# Reshaping a nanobody against a Fusarium exonuclease domain

The target is a 3'-5' exonuclease domain-containing protein from Fusarium.

Target sequence, possibly one domain of the protein: MASIADSLTHQLDSLKLVDQPSVVFVDDTTAVSKLVDALDSLPTDKPSIFIDLEGVNLSRHGTISIMQIYDHVAKRTYLVDVYTLGSKCFLTTGSNGQTLKQLLESATIPKVFFDVRNDSDALYGIYQIGLAGIHDLQLMELATRTFSRRCVTGLSKCIEKDAPLSYLERMTWMQTKVKGLELFAPERGGSYEVFNKRPLSEDIESYCAQDVQILPRLWAHYDAKMGQRWREKVMAESKARVRLSQTADFNGNGRHMALAPVGWEYAL

Starting nanobody, numbered sequentially along the chain: QLQLVESGGGLVQAGGSLRLSCTASGSSPLMGWFRQGPGKEREFVAVIFTLTGETYYVDSVKGRFTISRDNAKNTLYLQMNSLKSEDTAVYYCAAFRGVINYQIYWGKGTRVTVSS

This is the structural model for those sequences.
């Protein structure tokens, strides 16, 4: 009968001492070239690449500040400084002449986002990046849940509900989340402009990095529960979300964003 | 980039007390103390979750050591009472960030010597 204290002590005793950070800040073209080379070499039979964005008014009318990319094979998190690099982060070539733009636009390289709509709106509207090969994790949760599909669920709630986290992992995730919200959320006295500050504060860096590191666990959890029919629906709707975000009248704000795709509420 | 600076180590007689301090340059969801005795690997002593204040200790120090934190000063403390010769070690402050691939930030250590 292990107590919480005994389990936590065991986890802490087993932690590997790390001399080098597992989070890489990408703020120059040499670092972009290395990133492109690392991602270009990854297996494509299952998703290796997990992505999220932060920005001020994240949309075609706002800015992208940080693109978080988790390499699940190398267990490495890249924080790409879109604010400083601008288009250079997407157009700088790796060793084989490939770019991050080409990787993001490739239909054969799987990339996982959680609710791709506003990320795609910003990427397409600001940098003319037409995302392809997208696996939308929010739609995977919606497809595999055992309750009403009327509304989608946000990332934090999916993590709380469905991510297989140890007690230590859950506690550290929750505390980093709260600290981040205090710094950027206007209702808590913060400002989204914290994402534009350089150097990025360590609290904001931690906030940016942590969720993409958890996405592979969510992906595996939902993928294991998903039948082929729903897998096809999720992939089709992921494409539809990207296409919709590219239209001139796309509106990424409001309560309509909480609704499930048409026809999903009562589907088998 | 998170920096940790320990202080408060020294020479003390068995049965005595010391209080260690660790000042951090920023916050962390989990902080703690580890120690490394002569010829031994670094071992866990105590941790505190900075939001909730929950604490956990290795069995050998329960009832003798108390970890605490001053939230306003970003300072971690270890009150060590009823010291024994086996408590002789370099004591390291640690701060943890991340979830899956933890980043552990260490202080340079402060020496505690318990004499009989």
């Amino acid at each position: 009968m292990a107590s919480i204290a005994d389990s936590l002590t065991h986890q802490l005793d087993s932690l590997k001492l790390v001399d080098q950070p597992s989070v890489v800040f990408v703020d120059d073209t040499t670092a972009v070239s290395k990133l492109v080379d690392a991602l270009d070499s990854l297996p494509t039979d299952k998703p290796s690449i997990f992505i999220d964005l932060e920005g001020v008014n994240l949309s075609r009318h706002g800015t992208i500040s940080i693109m978080q990319i988790y390499d699940h094979v190398a267990k490495r998190t890249y924080l790409v400084d879109v604010y400083t690099l601008g288009s250079k982060c997407f157009l700088t070539t790796g060793s084989n002449g490939q770019t991050l733009k080409q990787l993001l636009e490739s239909a054969t390289i799987p990339k996982v986002f959680f609710d791709v709509r506003n990320d795609s709106d910003a990427l397409y509207g600001i940098y003319q990046i037409g995302l392809a090969g997208i696996h939308d994790l929010q739609l995977m949760e919606l497809a595999t849940r055992t309750f009403s599909r009327r509304c989608v669920t946000g990332l934090s709630k999916c993590i709380e509900k469905d991510a297989p986290l140890s007690y230590l992992e859950r506690m550290t995730w929750m505390q980093t989340k709260v600290k981040g919200l205090e710094l950027f959320a206007p209702e808590r006295g913060g400002s989204y402009e914290v994402f534009n500050k350089r150097p990025l504060s360590e609290d904001i860096e931690s906030y940016c990095a942590q969720d993409v590191q958890i996405l592979p666990r969510l992906w595996a959890h939902y993928d294991a529960k998903m039948g082929q029919r729903w897998r096809e629906k999720v992939m089709a709707e992921s494409k539809a979300r990207v296409r919709l975000s590219q239209t001139a009248d796309f509106n990424g704000n409001g309560r309509h964003m909480a609704l499930a795709p048409v026809g999903w509420e009562y589907a088998l | 980039q998170l920096q940790l600076v320990e202080s408060g180590g020294g020479l003390v007689q068995a049965g005595g007390s010391l209080r260690l301090s660790c000042t951090a340059s920023g916050s962390s969801p989990l902080m703690g103390w580890f120690r490394q005795g002569p010829g031994k690997e670094r071992e866990f002593v105590a941790v505190i979750f900075t939001l909730t204040g929950e604490t956990y200790y290795v069995d050998s120090v329960k009832g003798r050591f108390t970890i605490s934190r001053d939230n306003a000063k970003n300072t971690l403390y270890l009150q060590m009472n009823s010291l024994k010769s086996e408590d002789t070690a370099v004591y390291y402050c640690a701060a943890f960030r991340g979830v899956i691939n933890y980043q552990i930030y260490w202080g340079k250590g402060t020496r505690v010597t318990v004499s009989s």

All structures and effects described here are computed, not measured by experiment.

## 1. P29L

The binder's Pro29 rests against target residues Thr172 and Gln175. Replacing it with leucine is predicted to impair binding, so the starting design remains the parent. The mutant cannot be placed reliably on the target, which leaves no contacts to interpret. Leucine may simply be too long for this spot.

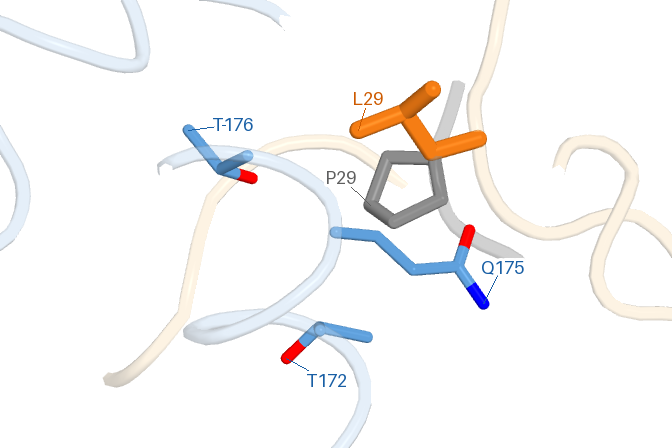
P29L beside target Thr172, Gln175 and Thr176, with the old side chain in gray, the new one in orange and target residues in blue. In every panel, a dashed line is a polar contact in that particular model; only those that persist from model to model count as bonds in the text.

## 2. L51N+Y56R

Leu51 touches target Gln175 and Val178 and makes a backbone hydrogen bond to the former, while Tyr56 covers target Ile4, Ala5 and Leu8. The pair of substitutions is computed to be unfavorable and is dropped. No dependable binding arrangement emerges. Putting polar side chains on two largely nonpolar patches is a plausible cause, though their shares cannot be separated here.

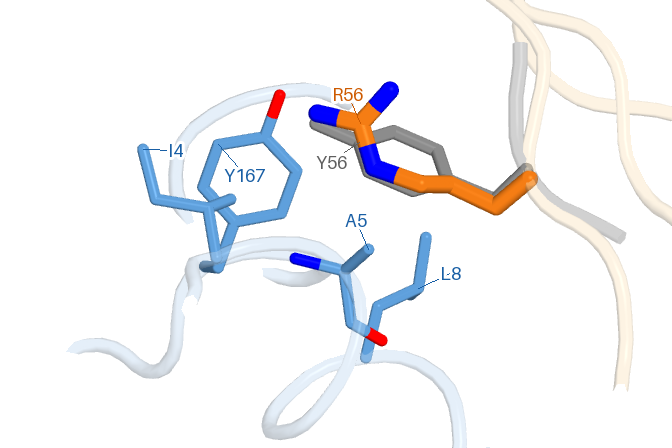
Y56R with target Ile4, Ala5, Leu8 and Tyr167.

## 3. P29V+V99T

Pro29 lies against target Thr172 and Gln175, and Val99 sits among target Glu169, Trp173, Gln210 and Ile214. This mutant is predicted to improve binding and becomes the parent.

Val29 touches target Thr172 and Thr176. Thr99 stays against target Trp173 and hydrogen-bonds to Gln210. Backbone hydrogen bonds also appear from binder Ser28 to target Lys179 and from binder Phe44 to target Asp13. Both new side chains are compact and may fit the helical surface well, but either could account for the gain.

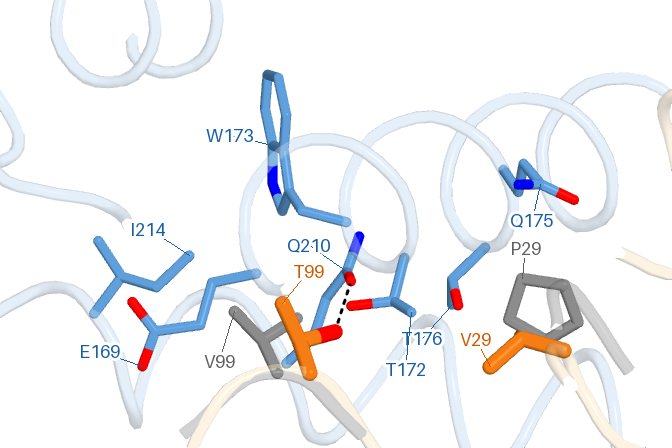
P29V+V99T among target Thr172, Trp173, Gln175, Thr176 and Gln210.

## 4. V29P+N101L

Val29, next to target Thr172 and Thr176, reverts to proline. Asn101, which hydrogen-bonds to target Tyr70 and through its backbone to Ser22, becomes leucine. The calculation disfavors the combination, and the parent stands.

Pro29 engages target Gln175, while Leu101 touches target Ser22, Tyr70 and Lys75 without hydrogen bonding. The recently gained backbone bonds from binder Ser28 and Phe44 also vanish. Lost polar contacts may explain the result, but neither substitution is tested alone.

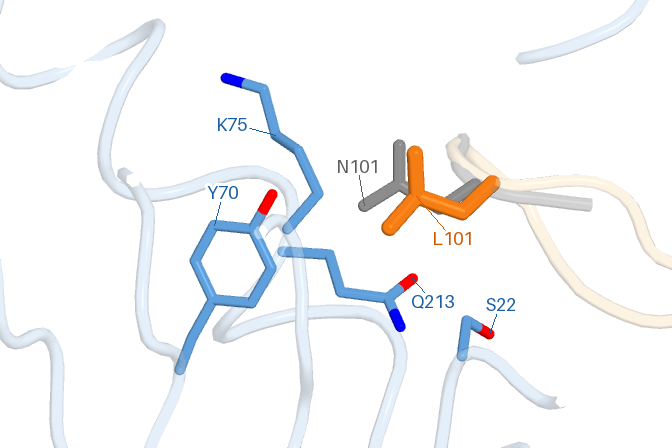
N101L with target Ser22, Tyr70, Lys75 and Gln213.

## 5. T52V

Thr52 only grazes target Gln175. Valine here is computed to be favorable and is carried forward.

Val52 settles against Gln175 and makes a backbone hydrogen bond to it. Binder Leu30 gains contact with target Thr172, and binder Tyr56 with target Tyr167, although the bond from binder Ser28 is lost. Swapping a hydroxyl for a methyl preserves the shape and probably makes the side chain easier to bury.

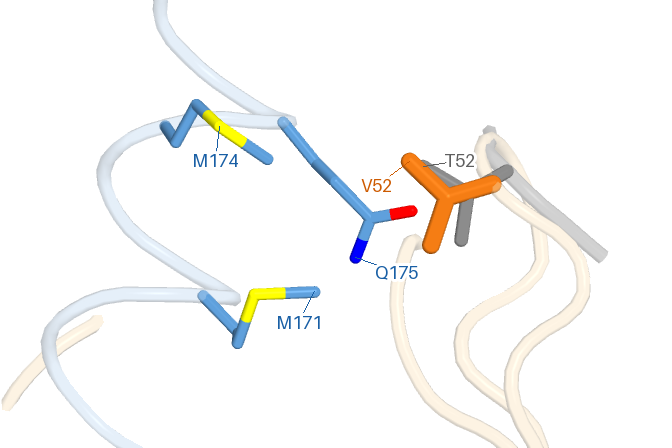
T52V near target Met171, Met174 and Gln175.

## 6. F49V

The ring of Phe49 lies across target Leu168, Met171 and Gln175, on successive turns of a helix. Valine is predicted to impair binding severely and is discarded. The model finds no trustworthy placement for this mutant. A short branched side chain probably cannot span the surface that the ring covers.

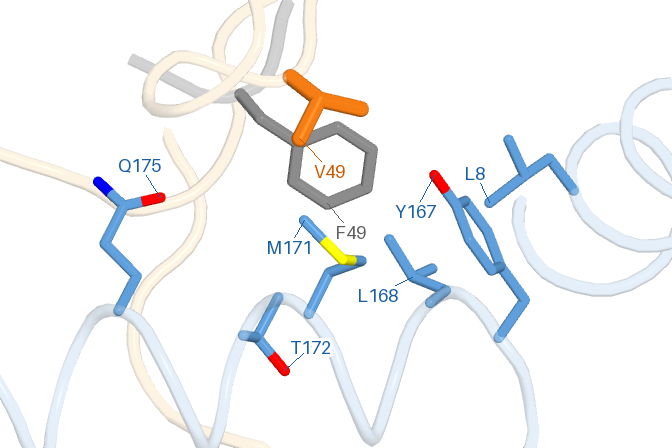
F49V facing target Leu168, Met171 and Gln175.

## 7. R97P

Arg97 leans on target Glu202 and forms a salt bridge with it. The calculation strongly disfavors proline, so arginine stays.

Pro97 has no lasting contact with the target, and binder Leu30, Phe96 and Thr99 lose touch with target Thr172, Leu12 and Trp173, respectively. Besides removing the charge, proline restricts the backbone and may distort the CDR3 loop.

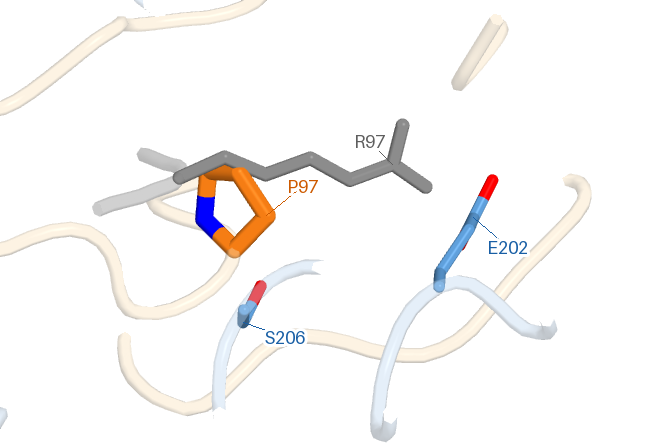
R97P with target Glu202 and Ser206.

## 8. S27R

Ser27 hydrogen-bonds to target Asp203. Arginine in its place is computed to be unfavorable and is not kept.

Arg27 forms a salt bridge with Asp203 and a backbone hydrogen bond to target Glu202, but it also comes close to target Lys179. Repulsion between these positive charges may outweigh the new attraction.

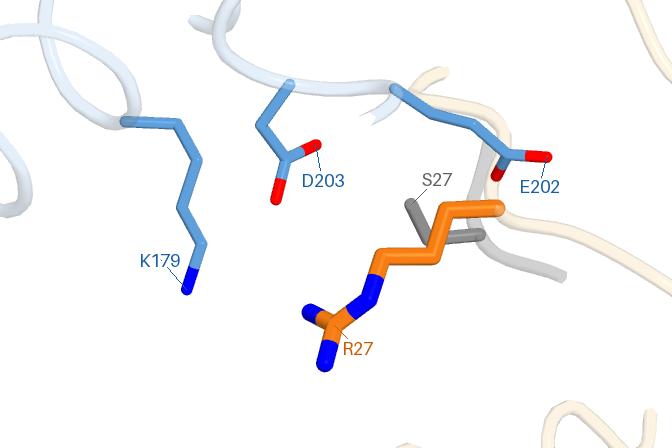
S27R among target Lys179, Glu202 and Asp203.

## 9. T99A

Thr99 touches target Trp173, hydrogen-bonds to Gln210 and makes a backbone bond to Thr172. With alanine, predicted binding is essentially unchanged, and the parent keeps threonine.

Ala99 retains the backbone bond and nestles against all three target residues. Elsewhere, binder Asn101 switches from target Ser22 to Gln213, binder Arg42 bonds to target Lys16, and binder Ile100 leaves target Arg217. The threonine hydroxyl seems dispensable, perhaps because these shifts compensate.

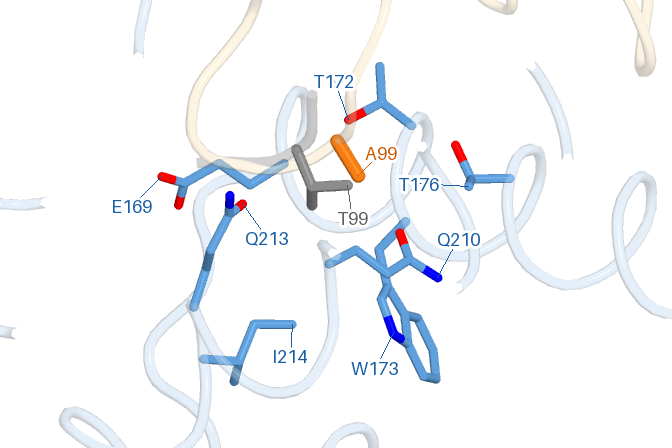
T99A with target Thr172, Trp173 and Gln210.

## 10. R97G+N101S

Arg97 supplies the salt bridge to target Glu202, and Asn101 bonds to target Ser22 and Tyr70. Changing both is predicted to impair binding, and neither substitution is retained.

Gly97 makes no persistent contact, while Ser101 touches target Pro21 and hydrogen-bonds to Gln213. New bonds reach target Lys179 and Lys16, but binder Leu30, Val52 and Thr99 lose packing. The missing salt bridge, shared with R97P, is a likely contributor.

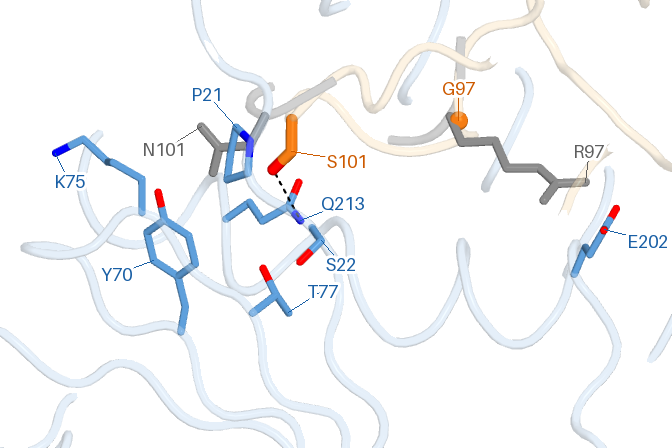
R97G+N101S with target Pro21, Ser22, Tyr70, Glu202 and Gln213.

## 11. L51F

Leu51 contacts target Gln175 and Val178, with a backbone hydrogen bond to Gln175. Phenylalanine is disfavored by the calculation, so leucine remains.

Phe51 preserves those contacts and extends to target Lys179 and Glu182, while binder Val29 loses contact with Gln175. The ring may gain little beside charged residues while nudging the neighboring loop away.

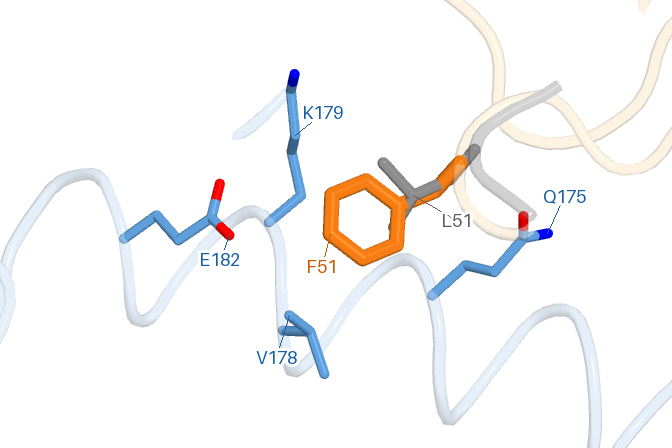
L51F along target Gln175, Val178, Lys179 and Glu182.

## 12. F49S

Phe49, which covers target Leu168, Met171 and Gln175, now becomes serine. The substitution is computed to be highly unfavorable and is rejected. As with valine, the binding geometry is uncertain. Since both a nonpolar and a polar replacement fare badly, the size of the ring probably matters.

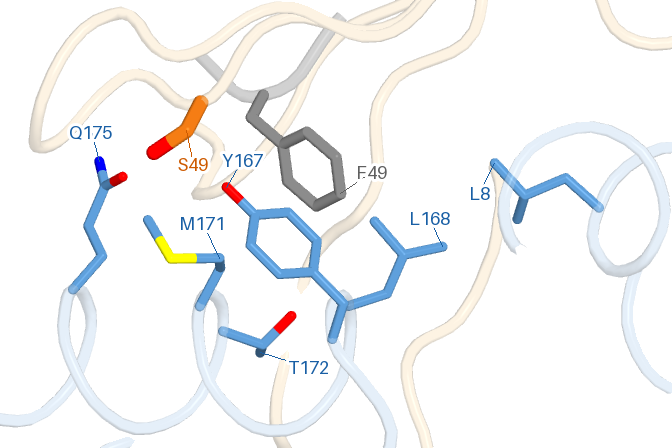
F49S opposite target Leu168, Met171 and Gln175.

## 13. L51D+I100W

Leu51 sits on target Gln175 and Val178, and Ile100 fits among target Glu169, Ile214 and Arg217. This mutant is predicted to impair binding greatly, leaving the parent in place. It yields no reliable complex to inspect. Aspartate may be costly to bury, tryptophan may be too bulky, or both.

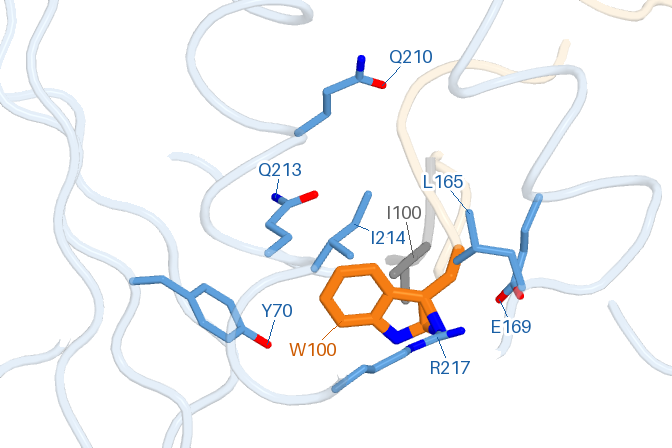
I100W surrounded by target Glu169, Gln213, Ile214 and Arg217.

## 14. T99H

Thr99 lies against target Trp173, with hydrogen bonds to Thr172 and Gln210. Histidine is strongly disfavored by the calculation and is set aside.

His99 touches target Glu169, Gln210 and Ile214 but loses the hydrogen bonds and the Trp173 contact. Binder Val52 also loses its packing against target Gln175. Given that valine, threonine and alanine are all accommodated, the ring is probably too large.

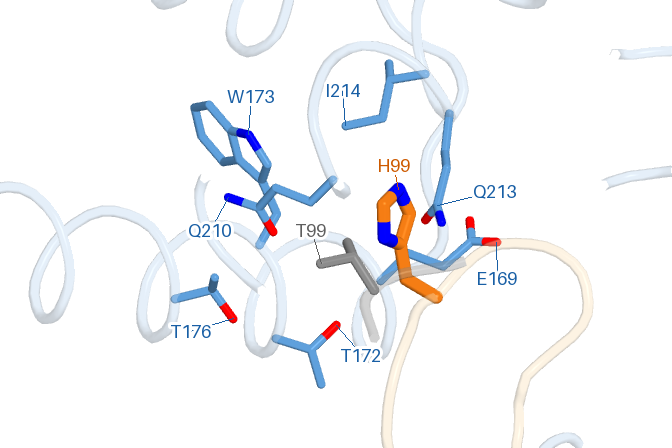
T99H among target Glu169, Trp173, Gln210 and Ile214.

## 15. F96I

Phe96 contacts target Leu12 and Leu15. Isoleucine is predicted to improve binding, and this mutant becomes the parent.

Ile96 keeps only the Leu15 contact. Binder Arg42 gains a backbone hydrogen bond to target Lys16, binder Trp106 meets the same lysine, and binder Thr99 closes against target Gln210, while binder Tyr56 leaves target Ile4. A smaller hydrophobic side chain may let the surrounding surfaces settle together.

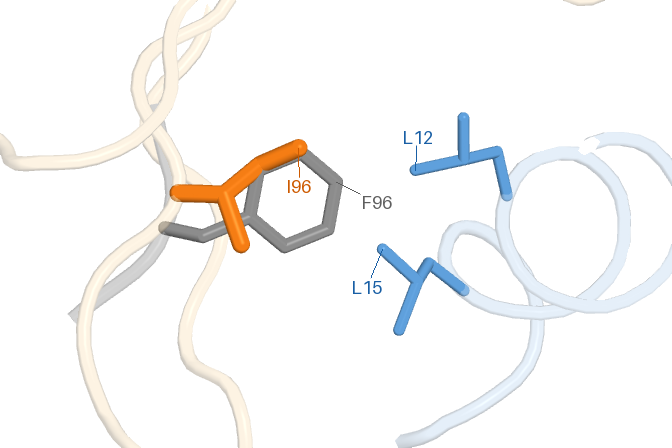
F96I beside target Leu12 and Leu15.

## 16. Y56R

Tyr56 rests on target Leu8 and Tyr167 and hydrogen-bonds to the latter. Arginine, tried alone this time, is computed to be unfavorable and is not adopted.

Arg56 makes the same contacts, and binder Asn101 gains a hydrogen bond to the backbone of target Lys75, so the contacts do not explain the decline. An aromatic ring may suit this largely nonpolar patch better than a flexible, charged chain.

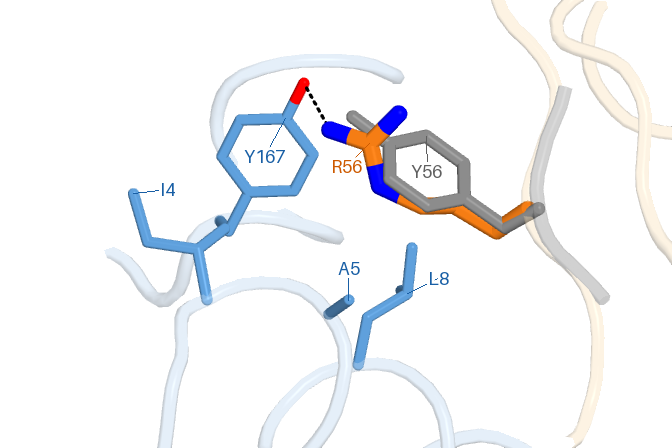
Y56R next to target Leu8 and Tyr167.

## What this target wants from a binder

The best design carries P29V+T52V+F96I+V99T. It is predicted to bind much better than the starting nanobody, and its interface is modelled with confidence.

Final sequence: QLQLVESGGGLVQAGGSLRLSCTASGSSVLMGWFRQGPGKEREFVAVIFTLVGETYYVDSVKGRFTISRDNAKNTLYLQMNSLKSEDTAVYYCAAIRGTINYQIYWGKGTRVTVSS

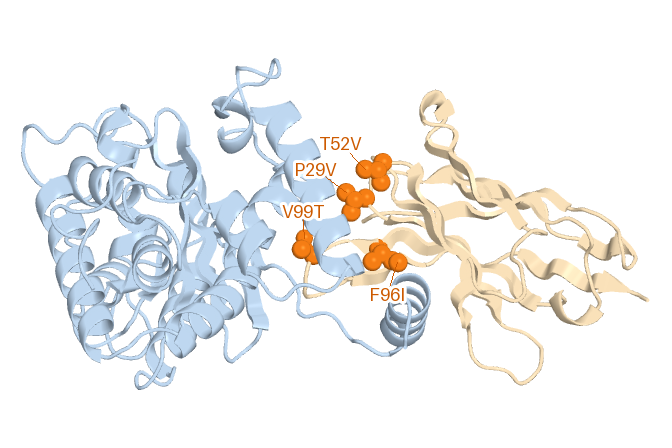
The final complex, with the target in pale blue, the binder in pale orange and the side chains of P29V+T52V+F96I+V99T as orange spheres.

The predictions favor well-fitted nonpolar side chains along two helical stretches of the target, Leu8 to Lys16 and Tyr167 to Val178. On the binder, that means aromatic rings at 49 and 56, leucine at 51, valine at 52 and isoleucine at 96. They also favor keeping binder Arg97 paired with target Glu202, and a small polar Ser27 beside target Asp203.

Binder position 99 calls for a small residue, with threonine and alanine about equal. The evidence for Val29, Ile100 and Asn101 is less direct, since it comes from double mutants.

The calculations argue most strongly against shrinking binder Phe49, placing proline at 97 or histidine at 99, and combining Asp51 with Trp100. They also disfavor arginine at 27 or 56, leucine at 29 and phenylalanine at 51. On this target, extra contacts alone do not ensure better predicted binding.